A tryptophan, the bulkiest of amino acids, sits on a strand at the site studied here, with a tyrosine, a helical surface and several loops nearby. The target is phosphoglycerate mutase from Lentzea, possibly just one domain of it, and the binder is a 68-residue miniprotein.

Target sequence: MDVILVRHGHDVRCSPLRPLSATGSMQARAAALWLAEQEPTELWSGTLARAAGTAAVISQVAGLPVRGDARLNEIVNDAAAVLPPPRERAVWQFAEGAEDWSSFCVRVAAFLGDLCAGAEGARRVVVVTHSGVFDAVHEVLCGSSGRVEMDVAHTGVTWWRYRPGSPAGTWLLRVHNSTAHLAGAAG

Starting binder: SSITTEEGLELLEKHLRRARAAMENSPGDTEKVSGALMAVPLMFRAVSKLIPYKRAEAARRSGLSRRR

Here is the predicted structure of the unmutated complex.
């Protein structure tokens, strides 16, 4: 099973809904053309406008329906918010009443767990999401304990592959933060 | 908002039941069984972070642990 994480395209941060910018739409189209060539079998997205908008572009090019899932949303939906360094996240107070880092990791793990438990046949799953989710995925898969940060560009692609095995399978990180599709878009 | 410890444990239990069902109902489907079994340690790792040492967590949120 392949799990292909894609960060949403550039967004209009000053807009209340934070939709894709013109640059973000161009990035999303470049990513969509490249992803379609990888023969994906499923397309999932966070439900926030910037992720859903990126996924809609991919859906149109690849011919796959978008499966929205709020568990893929960013931990903080505040344009002024910046994720703290990984080692500080466990005790970080994002905002009063806001989701903490541990709860965020649990919902990301629940999403991945549902994918792993529901695996039938050859699957190449594209997941359009946010930078915080890239870090949470690494923490869940590898037990990074706040020691790793997964730096990723807008529409950057991080490709995980689950290889079944005994007593358990292994996760292959094929590539992190590929932006090769953006070089072609510059033309 | 934050997931409670009980909600996290319920999620872990769900994945344990799925793994058992996969082993019982699809024993020859290596990919399905391996996927279902892999989901369990993922959930365990995440849910374990919800099981707080309540006193230490409260101290960190109040800033008392920052003195160390």
């Amino acid at each position: 099973m392949d799990v292909i994480l894609v960060r949403h395209g550039h967004d209009v941060r000053c807009s209340p809904l934070r939709p894709l910018s013109a640059t973000g739409s161009m990035q999303a189209r470049a990513a969509a053309l490249w992803l379609a060539e990888q023969e994906p079998t499923e397309l999932w997205s966070g439900t926030l406008a910037r992720a859903a908008g990126t996924a809609a572009v991919i859906s149109q090019v690849a011919g796959l329906p978008v499966r929205g899932d709020a568990r893929l949303n960013e931990i903080v939906n505040d344009a002024a918010a910046v994720l703290p360094p990984p080692r500080e996240r466990a005790v970080w107070q994002f905002a009063e009443g806001a989701e903490d880092w541990s709860s965020f990791c649990v919902r990301v793990a629940a999403f991945l767990g549902d994918l792993c438990a529901g695996a039938e046949g050859a699957r190449r799953v594209v997941v359009v999401t946010h930078s915080g989710v890239f870090d949470a995925v690494h923490e869940v898969l590898c037990g990074s304990s706040g020691r790793v940060e997964m730096d990723v560009a807008h529409t950057g692609v991080t490709w995980w592959r689950y290889r079944p095995g005994s007593p358990a399978g292994t996760w292959l990180l094929r590539v992190h933060n590929s932006t090769a599709h953006l070089a072609g878009a510059a033309g | 908002s934050s997931i409670t410890t009980e909600e996290g444990l319920e999620l872990l239990e769900k994945h344990l039941r799925r793994a058992r069902a996969a082993m019982e109902n699809s024993p020859g489907d290596t990919e399905k069984v391996s996927g279902a079994l892999m989901a369990v340690p993922l959930m365990f790792r995440a849910v374990s972070k919800l099981i707080p040492y309540k006193r230490a967590e409260a101290a960190r949120r109040s800033g008392l642990s920052r003195r160390r």

All structures and binding effects below come from computation, and none is a laboratory measurement. Each variant makes one replacement in the binder and is compared with the reference, the best design so far. The first reference is the starting binder, which has no reliably modelled position on the target, so its residues have no known partners.

## Gly35

Problem: Gly35, in the binder's second helix, has no side chain. What does G35W do?

Solution: Computed binding is about the same. The tryptophan lies against target Met1, Ala119, Tyr162 and Pro164, but these contacts bring no clear benefit.

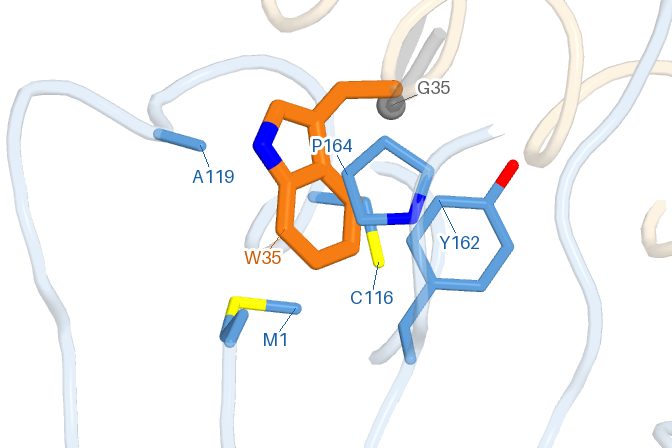
G35W near target Ala119, Tyr162 and Pro164, with the old side chain gray, the new one orange and target residues blue. Dashes in these pictures mark polar contacts in a single prediction; the description keeps to bonds found in a majority of the models.

## Ala46

Problem: How does A46W, enlarging a small residue on the same helix, fare?

Solution: The variant is predicted to bind more weakly, and its placement stays uncertain. The indole ring may need more room than is available.

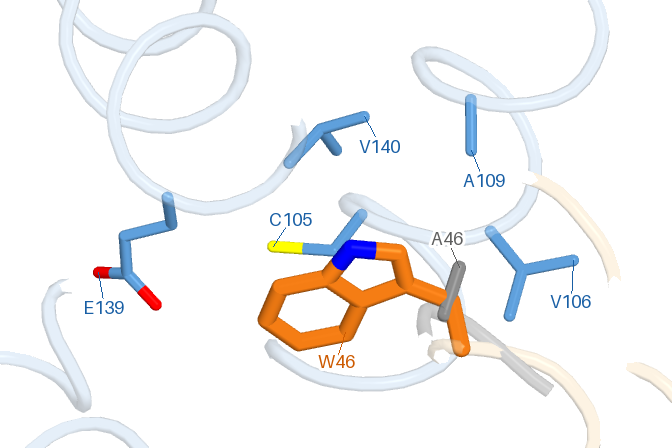
A46W near target Val106, Ala109 and Val140.

## Leu50

Problem: L50E puts a negative charge one turn farther along. What follows?

Solution: Computed binding goes down. No dependable pose emerges, though losing a hydrophobic side chain is a plausible cause.

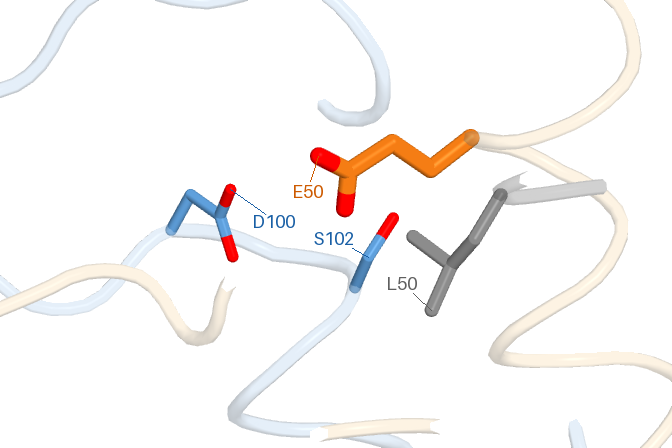
L50E near target Asp100 and Ser102, with the old binder overlaid on the new pose.

## Met43

Problem: What happens when M43W exchanges a flexible second-helix side chain for a rigid one?

Solution: The calculation disfavors it, and docking remains unresolved. Tryptophan may be less able than methionine to adapt to its surroundings.

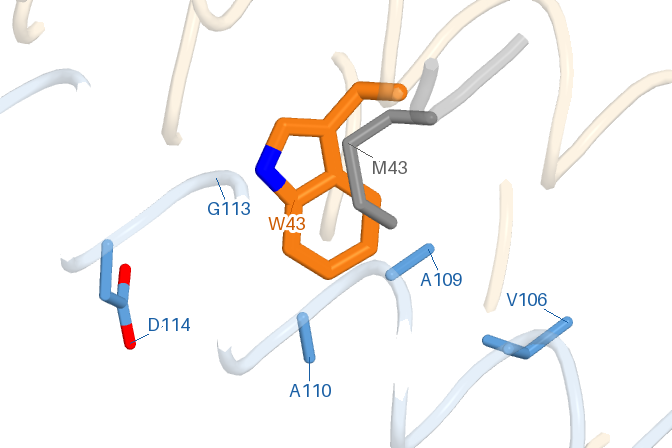
M43W near target Ala109, Ala110 and Gly113.

## Glu57

Problem: E57R reverses a charge late in the second helix. Does it matter?

Solution: Predicted binding hardly moves. The binder still has no settled position, so contacts offer no explanation.

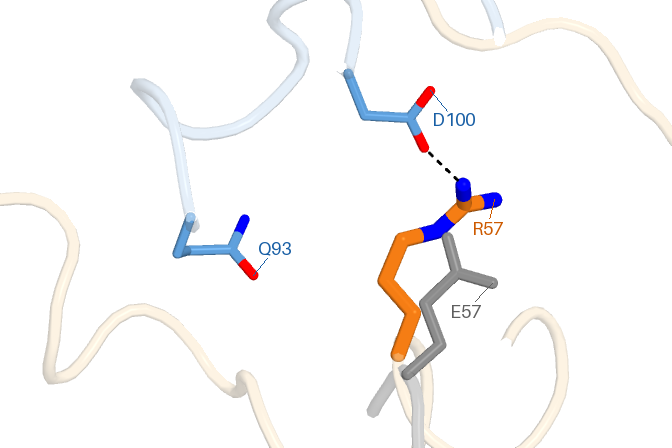
E57R near target Gln93 and Asp100, with the old binder overlaid on the new pose.

## Leu50 again

Problem: What about L50Q, which is polar but uncharged?

Solution: It is predicted to bind more weakly, again without a trustworthy pose. Charge alone therefore seems insufficient to explain the glutamate result.

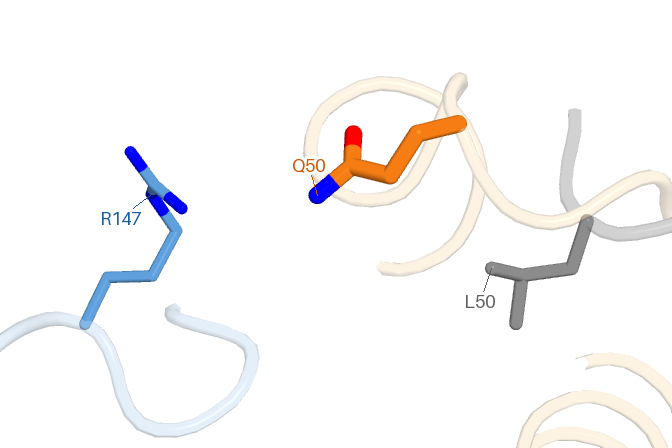
L50Q near target Arg147, with the old binder overlaid on the new pose.

## Ser34

Problem: How does S34F, an aromatic ring in place of a hydroxyl early in the second helix, compare?

Solution: Computed binding is essentially level. The ring rests on target Pro164, apparently adding little.

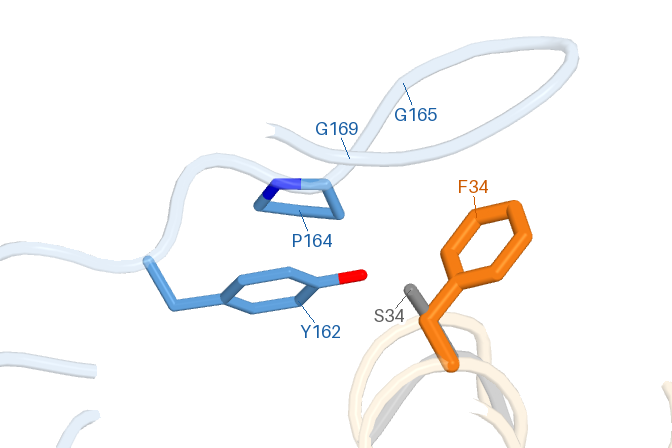
S34F near target Tyr162, Pro164 and Gly169.

## Ala39

Problem: A39L adds hydrophobic bulk to the second helix. What is the effect?

Solution: Computed binding goes down, with the pose still undetermined. Perhaps only a small side chain fits here.

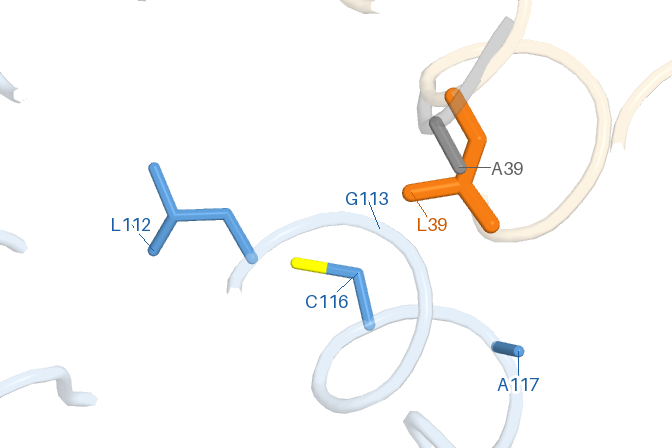
A39L near target Leu112, Gly113 and Cys116.

## Leu50 and a short acid

Problem: Does the shorter side chain of L50D behave differently?

Solution: This variant is also disfavored by the calculation and has no dependable placement. All three polar replacements lose ground, suggesting that leucine's nonpolar character matters.

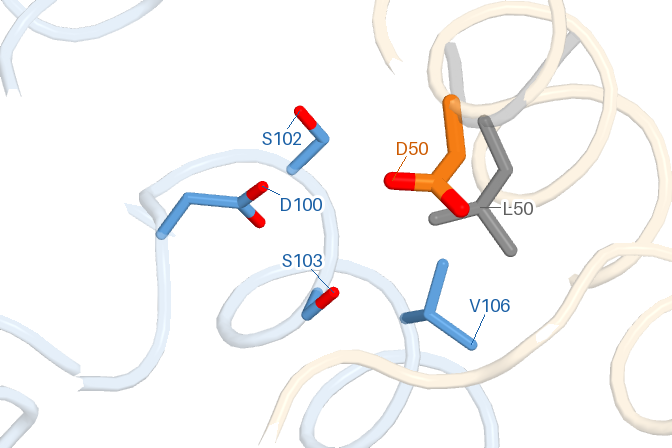
L50D near target Ser102, Ser103 and Val106.

## Leu42

Problem: What does L42E, an acid midway along the second helix, do?

Solution: The binder is predicted to bind more weakly. Its pose stays unclear, but a charge may be poorly tolerated where leucine could be buried.

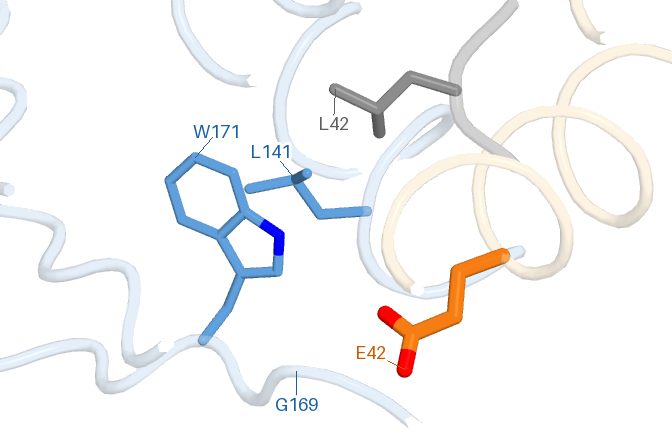
L42E near target Leu141 and Trp171, with the old binder overlaid on the new pose.

## Pro41

Problem: Pro41 lies within the second helix, with no known target partner. How does P41R fare?

Solution: Computed binding goes up sharply, and this variant becomes the reference. The binder now has a defined pose, yet Arg41 only grazes target Gly169. Proline lacks the backbone NH that a helix uses for hydrogen bonding, so its removal may allow a better-formed binding helix. One variant cannot separate that effect from arginine's own contribution.

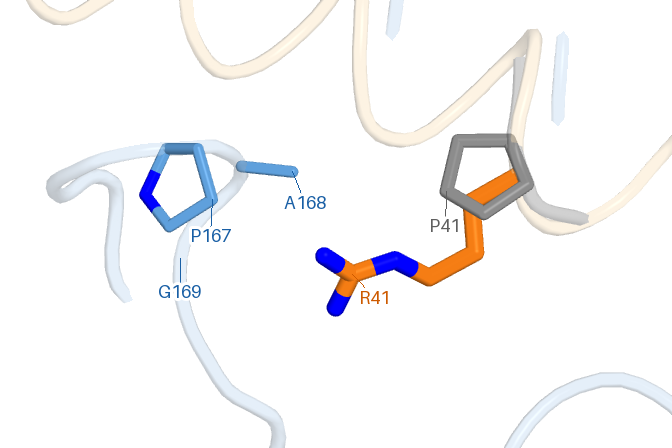
P41R near target Pro167, Ala168 and Gly169.

## His15

Problem: His15, in the binder's first helix, lies against target Gly113 and Asp114. What does H15F do?

Solution: The calculation disfavors it. Phenylalanine keeps both contacts and adds target Ala110. Elsewhere, binder Leu42 gains target Leu112 and binder Lys49 gains target Glu139, while binder Val47 leaves target Val106. Despite the added packing, a polar ring may suit the neighboring aspartate better.

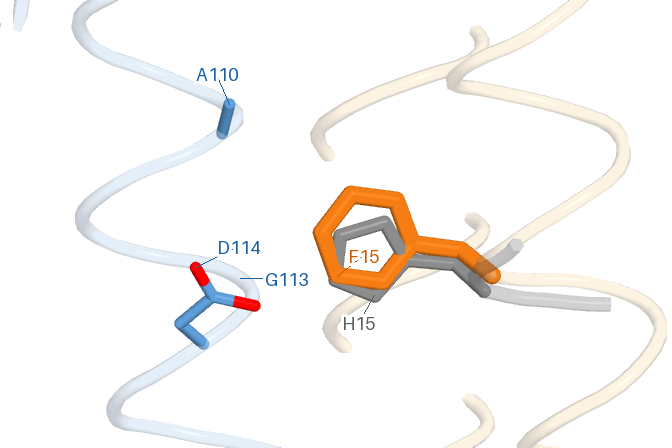
H15F near target Ala110, Gly113 and Asp114.

## Leu37

Problem: Leu37, in the second helix, rests on target Ala168. What follows from L37S?

Solution: The variant is predicted to bind more tightly and becomes the reference, carrying Arg41 with it. Ser37 just brushes target Pro167 and Ala168. Binder Met38 shifts from target Ala168 to Gly169, and binder Tyr53 gains a hydrogen bond to the target's Trp92 backbone and packing against its Asp100. Binder Ser2 and Ser34 lose hydrogen bonds to the backbones of target Asp100 and Ala168, respectively. The smaller side chain may let the helix settle better beside the target's loop.

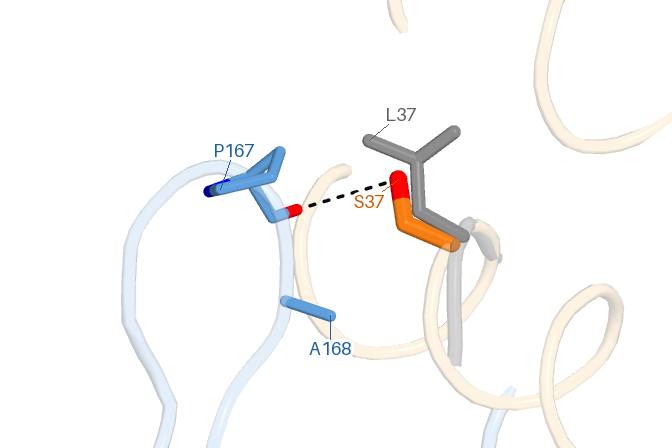
L37S near target Pro167 and Ala168.

## Met23

Problem: Met23, in the first helix, makes no consistent contact with the target. What is the effect of M23R?

Solution: Computed binding goes down steeply, although arginine has no regular target partner either. Binder Tyr53 gains target Ala90 but loses its hydrogen bond to target Trp92, and binder Arg60 and Arg61 lose packing on target Gln93 and Glu96. The cause is probably indirect, perhaps a disturbance of the binder's own fold.

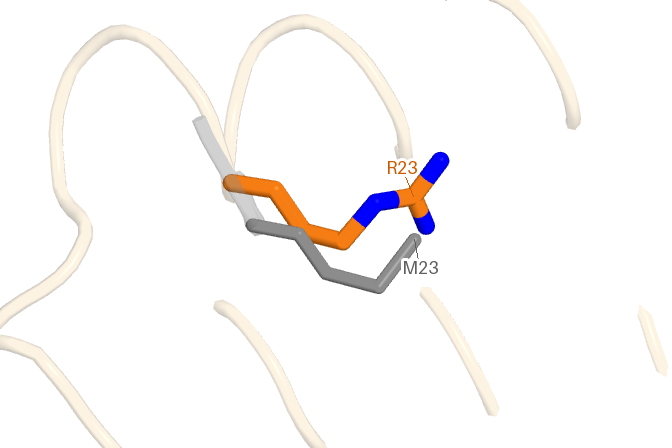
M23R, with no target residue close enough to be drawn.

## Glu31

Problem: Glu31, near the start of the second helix, touches target Pro164. How does E31A compare?

Solution: Predicted binding is about unchanged. Alanine still touches that proline, and binder Ile3 picks up target Arg107. The acid group appears dispensable.

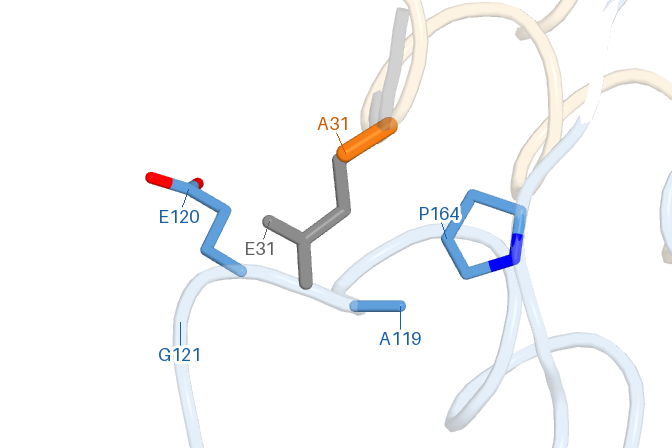
E31A near target Ala119, Glu120 and Pro164.

## Glu31 again

Problem: What if E31R puts a positive charge against target Pro164?

Solution: The calculation shows no clear preference, so Glu31 stays. Arginine keeps the proline contact, and binder Tyr53 adds target Ala90. This position seems tolerant of both size and charge.

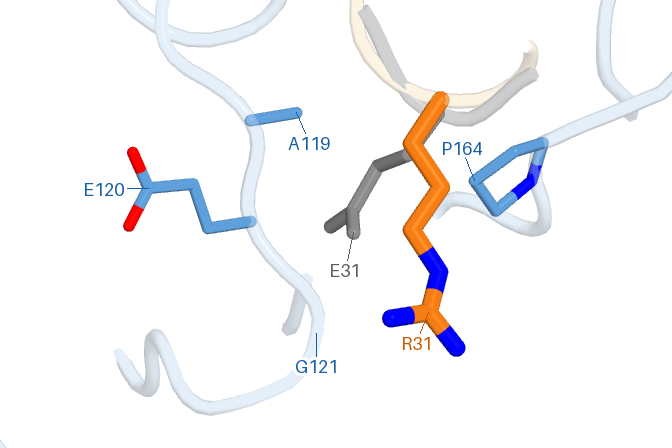
E31R near target Ala119, Glu120 and Pro164.

## Leu42 again

Problem: In the reference, Leu42 nestles against target Leu112, Val140 and Leu141. What does L42Y do?

Solution: The variant is predicted to bind far more weakly, and the model can no longer place it reliably. Together with L42E, this suggests that the hydrophobic patch suits a moderately sized, wholly nonpolar side chain.

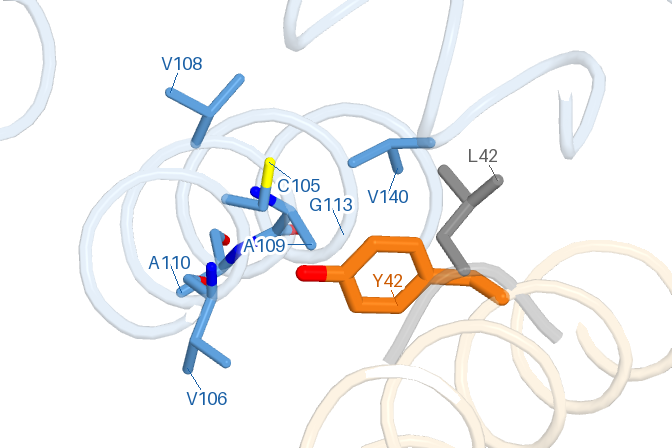
L42Y near target Ala109, Gly113 and Val140, with the variant overlaid on the earlier design's pose.

## What the target wants

The best design is P41R+L37S, which has a confidently modelled interface and is predicted to bind far more tightly than the start.

Final binder: SSITTEEGLELLEKHLRRARAAMENSPGDTEKVSGASMAVRLMFRAVSKLIPYKRAEAARRSGLSRRR

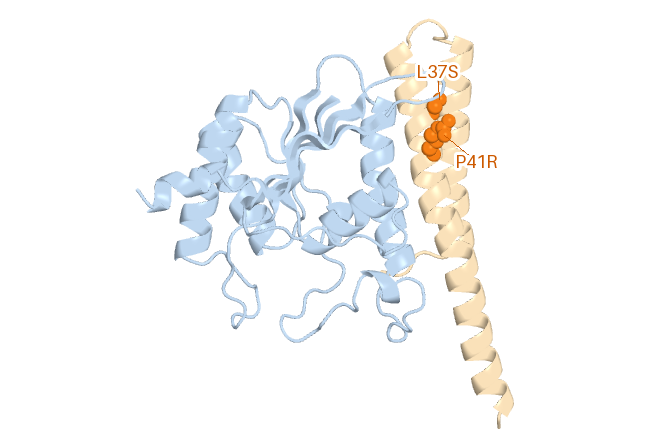
The whole final complex, with the target pale blue, the binder pale orange and the replaced side chains as orange spheres.

The predictions favor a proline-free second helix with a nonpolar central face. Binder Leu42 meets target Leu112, Val140 and Leu141, while binder Leu50 covers target Ser102 and Val106. Flexible Met43 lies on target Ala109 and Ala110, and the small Ala39 and Ala46 sit against target Gly113 and Val106. Binder Met38, never varied, reaches target Cys116, Tyr162 and Trp171. Beside the target's Pro167 and Ala168, the calculation prefers serine to leucine at binder position 37.

Polar groups surround this core. Binder Lys14 and Arg18 form salt bridges with target Asp114, with binder His15 alongside. Binder Lys49, Lys54 and Arg61 pair with target Glu139, Asp100 and Glu96, respectively, and binder Arg45 and Tyr53 hydrogen-bond to the target's backbone. Of these residues only His15 was varied, so the value of the others is inferred from the modelled structure.

The predictions argue against polar residues at binder position 50, glutamate or tyrosine at 42, added bulk at 39, 43 and 46, and phenylalanine at 15, though most of these were tested before the binder had a defined pose. They also favor keeping Met23, even though it makes no lasting contact with the target.